# Antibody substitutions against a DUF1778 domain-containing protein

The target is a DUF1778 domain-containing protein from Sphingomonadaceae.

Target sequence: MGSVDLSKMQTQIRSMTFERGTPDQIALWRDDLAEARANLVIEGLVPTADDDEMFAMMLDEGVPPRLMPSLILQLYPQDGRR

Starting antibody Fv, numbered sequentially along each chain: VH: QVQLQESGPGLVKPSETLSLTCTVSGFSVSSEAWHWVRQAPGKGLEWLGVIFKDERTYYNTPFTSRLTISVDTSKNQFSLKLSSVTAADTAVYYCARDFEFAFDHWGQGTLVTVSS VL: EIVLTQSPDFQSVTPKEKVTITCRASQSVYSMIHWYQQKPDQSPKLLIKHDNELESGIPSRFSGSGSGTDFTLTINSLEAEDAATYYCQQYTISSTTFGQGTKLEIK

Structure prediction before any mutation:
Amino acid sequence: MGSVDLSKMQTQIRSMTFERGTPDQIALWRDDLAEARANLVIEGLVPTADDDEMFAMMLDEGVPPRLMPSLILQLYPQDGRR
Amino acid sequence: QVQLQESGPGLVKPSETLSLTCTVSGFSVSSEAWHWVRQAPGKGLEWLGVIFKDERTYYNTPFTSRLTISVDTSKNQFSLKLSSVTAADTAVYYCARDFEFAFDHWGQGTLVTVSS
Amino acid sequence: EIVLTQSPDFQSVTPKEKVTITCRASQSVYSMIHWYQQKPDQSPKLLIKHDNELESGIPSRFSGSGSGTDFTLTINSLEAEDAATYYCQQYTISSTTFGQGTKLEIK
């Protein structure tokens, strides 16, 4: 498992103050992201397992999709060979 | 309904420690993230540091050796201590609430003068 | 560290005019540019958050736009009460920075 260590990212997200999704909102966002992922795969663009794990963690923390790009840019570990 | 109020001495001697407190109303100090920002007379805004809900702190680089931000949950307050002050530390000091990464509530500001 | 450079530093403006203030970031910033208004002897007041979201209670003549490194605050029909200094801000988890400010005065 070429795992990215997400524990630091998760801890940082937990300490932040923003309106988190309700369980119903998170379920809808999870379905939307799964559908978007499926469409990318049909077009031959396959997210890595690490990317999937990162998105699952962010959804579990209630991060709204609107904030995800900035938080990913600032917090998601970037591997040089990756 | 969220209110922030800075308090502390308005005059501090050079080389001493500047100590300020922000009293929070309307929210629990332990449920939010809090910032200190200052503004020297006639100058722009300068961010000093932040304390998060888990009490993790980050300080602006010039202040890392001199600045401490802390929380007192029993009094619903957070505080700033800036050691070894000089005249360059004369400024209006603001506390601010971090919500969704923007500072949506600010205290009224308190002028601190560093003078012999 | 991300440096924010505002333009102009100062502008003398006439009521009813459209005013544009720019903020340029030294690196890309996503949804983390915010704009504040500060009147003399007052605390800063949040106007625009996340590049373009108007804060509650702020008049609709204020708007924000931009992405990446170039951001703009627009006042579509300036009122006399808008004379103030305006700051852009970027937010990163371990650091935040403000632009140097843009002072607007009524001519």

All structures and binding outcomes here are computed predictions, not measurements.

## The heavy-chain loops and neighbouring CDR-L3

How does heavy F52I + heavy F99L stack up against the baseline, which is the starting design? Heavy F52 rests against target S15, and heavy F99 against target T17 and F18. The mutant falls behind in predicted binding. It has no reliable pose, so its contacts are unknown. Smaller aliphatic side chains may cover this surface less well than rings, but neither substitution can be blamed alone.

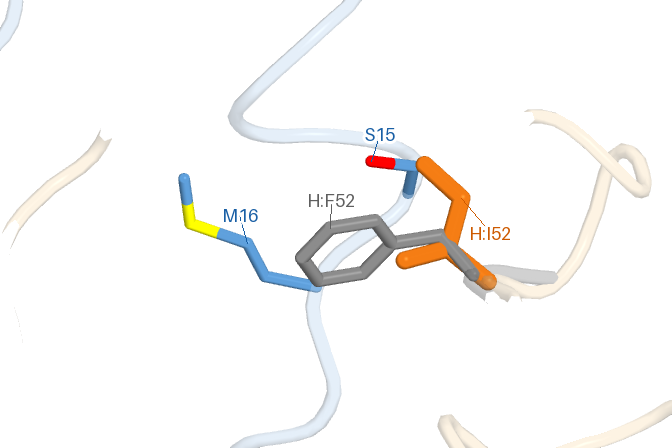
Heavy F52I overlaid on the baseline pose near target S15 and M16, with the old side chain gray, the new one orange and target residues blue. Only one of the repeated predictions is pictured each time, with dashes for its possible hydrogen bonds; the text goes by what most predictions agree on, which may be fewer bonds.

What does light T96N do to complex formation, given that light T96 has no stable contact with the target? It is predicted to make little difference, and the baseline stays. The asparagine makes no lasting contact either, which probably explains the tolerance, although the backbone hydrogen bonds from light Y30 to target S70 and light Y91 to target Q74 disappear.

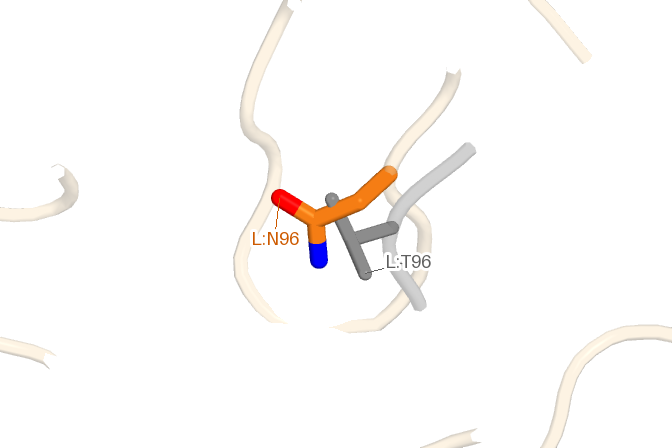
Light T96N, with no target residue near enough to be drawn.

Does heavy E100H + light Y91Q outperform the baseline? Heavy E100 hydrogen-bonds to the backbones of target T17 and the like-charged E19, touches F18 and forms a salt bridge with R66. The light Y91 backbone bonds to target Q74. No, the mutant is predicted to underperform, and it cannot be placed with confidence. Losing the charge that pairs with target R66 is a plausible cost, though losing the tyrosine ring may also matter.

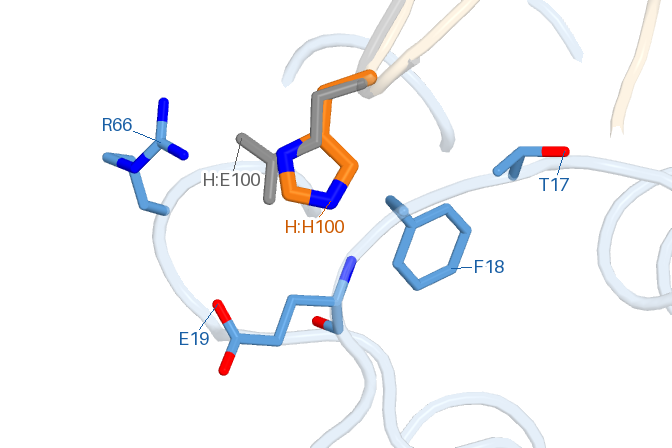
Heavy E100H overlaid on the baseline pose, with target T17, F18, E19 and R66.

Does binding go down with heavy D54L, which replaces an aspartate lying against target S15? Yes, predicted binding drops, so the starting design remains the baseline. No dependable pose emerges to show why. A short polar side chain may simply suit the serine's surroundings better than a hydrophobic one.

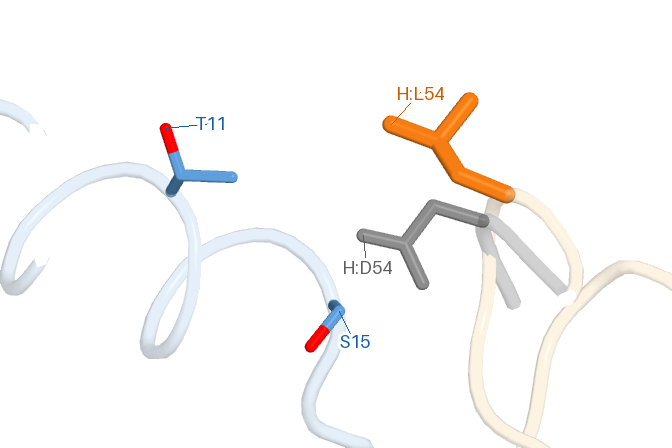
Heavy D54L overlaid on the baseline pose, with target T11 and S15.

## Around the target helix from R66 to L75

Is light Y30Q favourable or unfavourable for binding? Light Y30 leans on target S70 and makes a backbone hydrogen bond to it. The prediction is favourable, and this mutant becomes the baseline. Glutamine keeps the hydrogen bond but gives up the packing. No new contact explains the gain, though the ring may have been too bulky here.

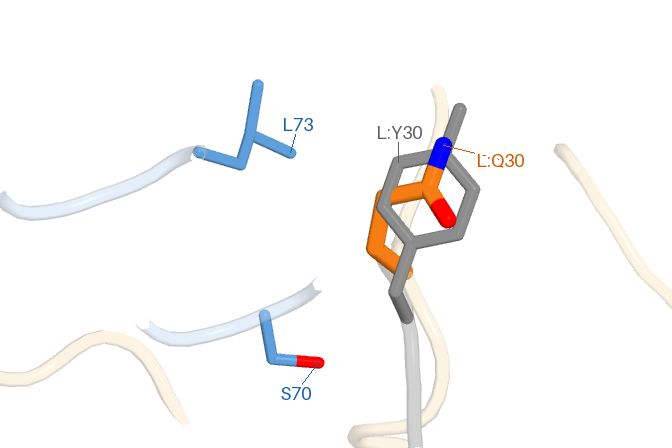
Light Y30Q beside target S70 and L73.

How does light T92N compare with the new baseline, where light T92 only grazes target Q74? Predicted binding is roughly level, so the substitution is not kept. Asparagine sits more closely against target Q74, but this exchange of small polar side chains apparently adds little.

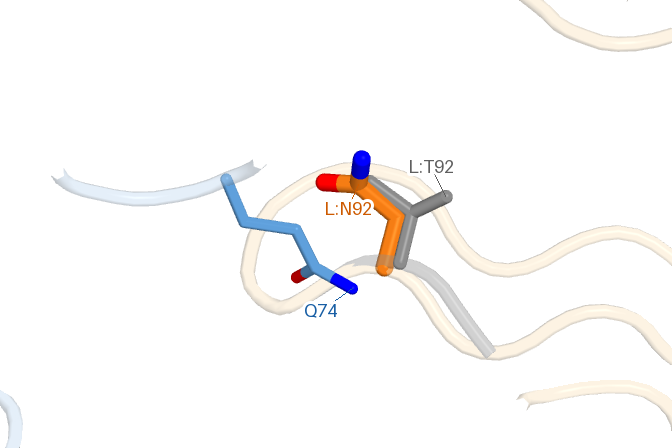
Light T92N beside target Q74.

What happens to complex formation with heavy A33H + light E53Y? Heavy A33 makes a backbone hydrogen bond to target T17, while light E53 just brushes target R66. Complex formation is predicted to be strongly disfavoured, and no trustworthy pose is found. Histidine may crowd the close approach to the target loop, and tyrosine removes a negative charge near the arginine. Their effects cannot be separated.

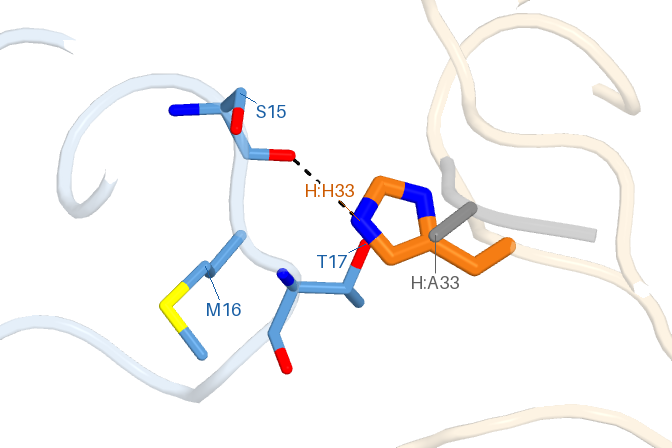
Heavy A33H with target S15, M16 and T17.

Does heavy F101L + light T92N bind better than the baseline? Heavy F101 nestles among target M16, F18, L67 and L71, and light T92 scarcely reaches target Q74. Yes, it is predicted to bind better, and both substitutions are carried forward.

Heavy L101 retains target M16 and L71, while light N92 remains marginal. Elsewhere, heavy R56 hydrogen-bonds to target Q12, light I93 touches that same residue and light E53 forms a salt bridge with target R66, though heavy E100 loses its bond to the target E19 backbone. Since light T92N alone is neutral, the leucine probably drives the gain, perhaps by letting neighbouring loops settle closer.

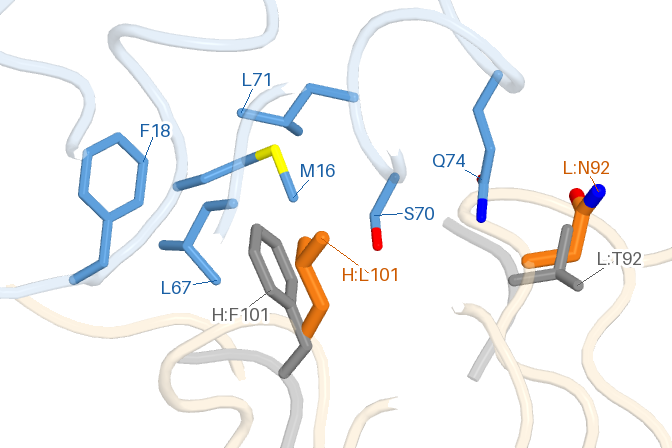
Heavy F101L + light T92N with target M16, F18, L67, S70, L71 and Q74.

Does binding weaken when light M32S shortens a side chain that rests on target S70? No, it is predicted to strengthen, and light S32 joins the baseline. The serine hydrogen-bonds to target S70. Heavy E100 also regains its bond to the target E19 backbone, while light E53 loses its salt bridge. A small hydroxyl-bearing residue seems a better partner than methionine for this polar spot on the helix.

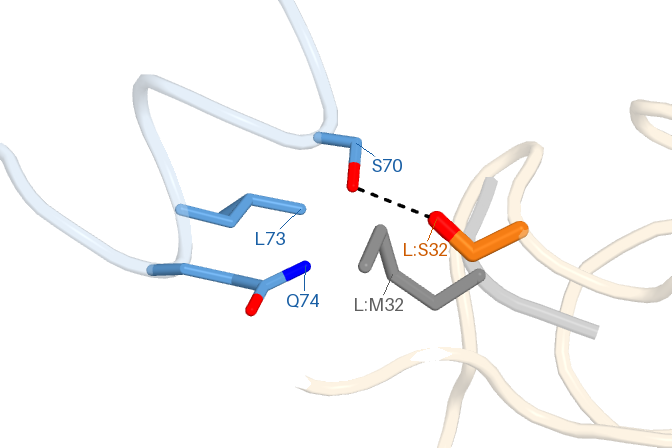
Light M32S with target S70, L73 and Q74.

## Around target Q12, M16 and Q74

Is heavy Y58H + light Y91F favourable or unfavourable? Heavy Y58 has only a glancing contact with target Q12. Light Y91 lies against target M16 and bonds through its backbone to target Q74. The pair is predicted to be very unfavourable and is dropped. Heavy H58 still skims target Q12, and light F91 keeps the backbone bond but leaves target M16. Heavy L101 also loses target L67. Looser hydrophobic packing may be responsible, though neither substitution is tested alone.

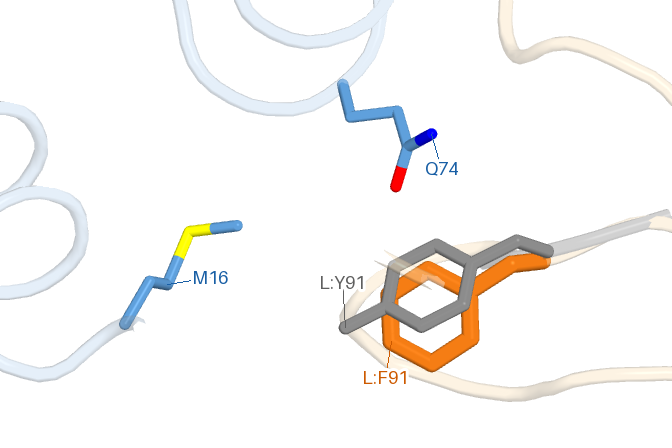
Light Y91F with target M16 and Q74.

Where does heavy F52R stand against the baseline, in which the phenylalanine covers target S15 and M16? It is far behind in predicted binding. Arginine keeps only the S15 contact. Heavy E32 loses its hydrogen bond to target T17, and heavy K53 loses both its backbone pairing with target S15 and its contact with T17. New contacts from light Q30 to target P69 and light N92 to target Q74 do not compensate. The flat ring probably helps seat the target loop, which would also fit the earlier mutant containing heavy F52I.

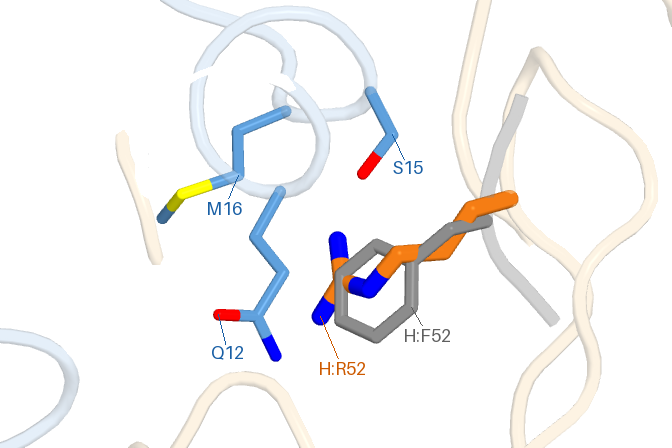
Heavy F52R with target Q12, S15 and M16.

How does heavy E32A + light I93F affect complex formation? Heavy E32 hydrogen-bonds to target T17. Light I93 fits among target Q12, M16, Q74 and L75, with a backbone hydrogen bond to Q74. The complex is predicted to be strongly disfavoured.

Alanine touches target T17 without bonding to it, and phenylalanine extends to target L71 but forfeits the backbone bond. Heavy F52 loses target M16, and heavy K53 loses its backbone pairing with target S15 and its contact with T17, although the light E53 salt bridge returns. The larger ring may displace the target, the missing glutamate may loosen its loop, or both.

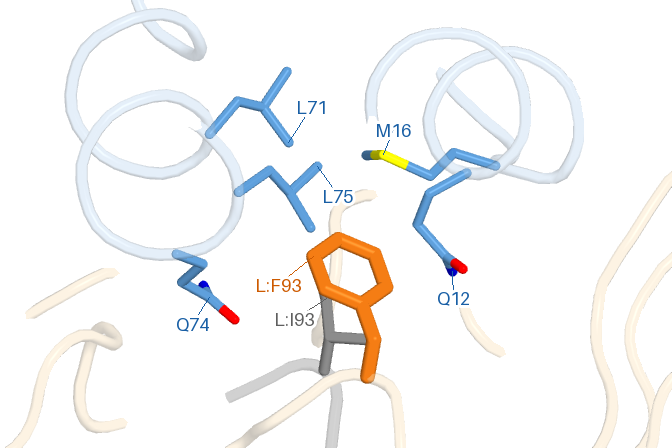
Light I93F among target Q12, M16, L71, Q74 and L75.

Can light I93H outperform the baseline by changing only that isoleucine between target Q12, M16, Q74 and L75? No, its predicted binding is far worse. Histidine keeps the backbone bond and most of the packing, and adds hydrogen bonds to target Q12 and Q74. Heavy Y58 replaces heavy R56 in bonding to target Q12, while heavy L101 loses target M16 and heavy K53 loses target T17. The extra hydrogen bonds apparently cannot repay the cost of a polar ring in a partly hydrophobic site.

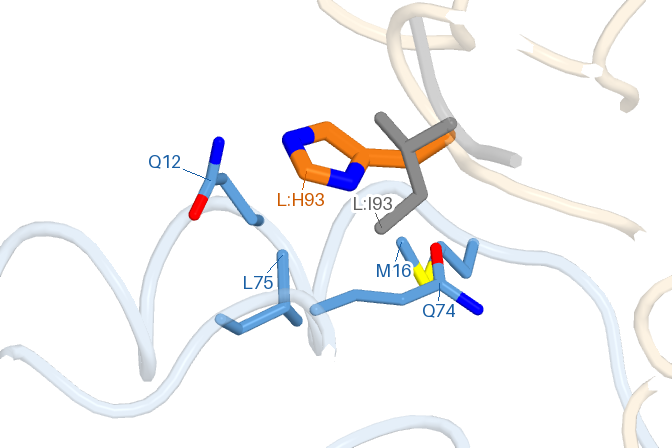
Light I93H among target Q12, M16, L71, Q74 and L75.

## CDR-H3 and the light-chain loops

Does binding fall with heavy E100D + light Q30A? Heavy E100 bonds to the backbones of target T17 and E19, touches F18 and pairs with R66, but sits near the negative charge of E19. Light Q30 now rests on target L73. No, predicted binding rises, and both substitutions enter the baseline.

Aspartate keeps the target T17 bond and R66 salt bridge while withdrawing from F18 and E19. Alanine touches target P69. Heavy K53 trades packing against target T17 for M16, and heavy L101 loses target L67. Less charge repulsion and less bulk beside the helix could each help, so the credit cannot be assigned.

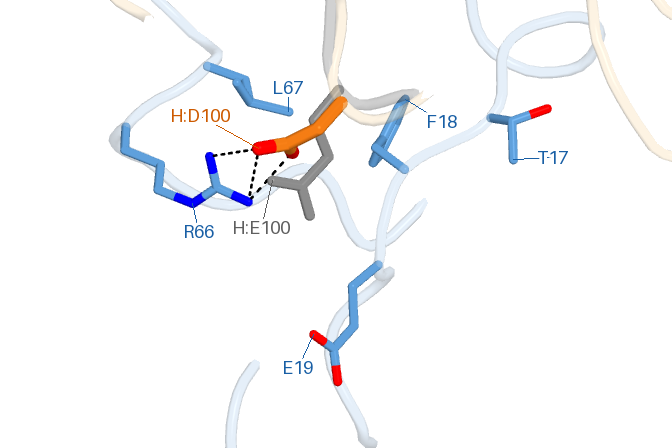
Heavy E100D with target T17, F18, E19, R66 and L67.

Is light I93Q favourable or unfavourable, with the isoleucine still contacting target Q12, M16, Q74 and L75? It is predicted to be unfavourable, and the baseline stands. Glutamine keeps the backbone bond to target Q74, but its packing shrinks to M16 and L75. Heavy R56 and Y58 rearrange their contacts around target Q12 and S15, while heavy L101 and light Y91 both lose target M16. Taken with the phenylalanine and histidine mutants, this suggests that the site prefers a compact, branched hydrophobic side chain.

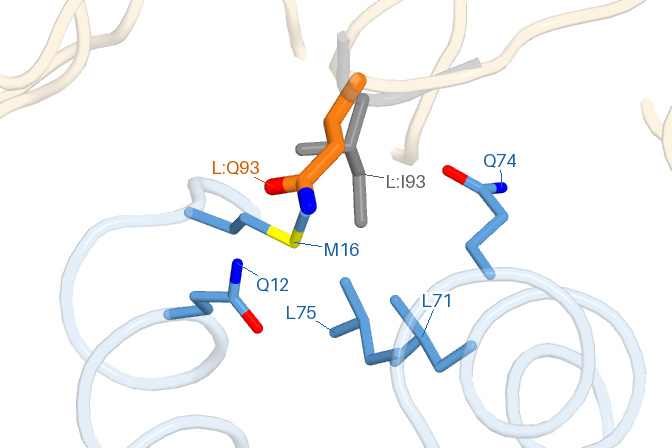
Light I93Q among target Q12, M16, L71, Q74 and L75.

## The whole interface

The best design overall carries heavy E100D + heavy F101L + light Y30A + light M32S + light T92N. Its predicted binding is far better than that of the starting design, and its interface is modelled with moderate confidence.

Final sequence: VH: QVQLQESGPGLVKPSETLSLTCTVSGFSVSSEAWHWVRQAPGKGLEWLGVIFKDERTYYNTPFTSRLTISVDTSKNQFSLKLSSVTAADTAVYYCARDFDLAFDHWGQGTLVTVSS VL: EIVLTQSPDFQSVTPKEKVTITCRASQSVASSIHWYQQKPDQSPKLLIKHDNELESGIPSRFSGSGSGTDFTLTINSLEAEDAATYYCQQYNISSTTFGQGTKLEIK

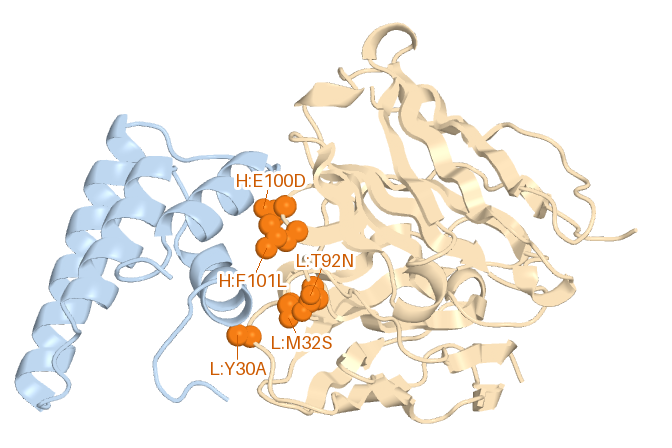
The whole final complex, with the target pale blue, the binder pale orange and side chains that differ from the start as orange spheres.

The predictions favour a binder that holds the target loop around M16 and T17 together with the helix from R66 to L75. Along the loop, they favour aromatic residues at heavy 52 and possibly heavy 99, aspartate over leucine at heavy 54, and intact hydrogen bonds from heavy E32 and K53. Target M16 is best surrounded by heavy F52, light Y91 and medium-sized aliphatic side chains at heavy 101 and light 93.

Along the helix, the predictions favour small residues at light 30 and 32. A short acidic side chain at heavy 100 appears to suit target R66 while avoiding E19, although it is tested only in a pair. Light 92 and 96 accept either threonine or asparagine.

The changes to avoid are arginine at heavy 52 and polar residues at light 93. Paired substitutions also suggest caution with bulk at heavy 33 or light 93, and with replacing light Y91. Overall, the predictions favour preserving the fit around target M16 over adding contacts that disturb it.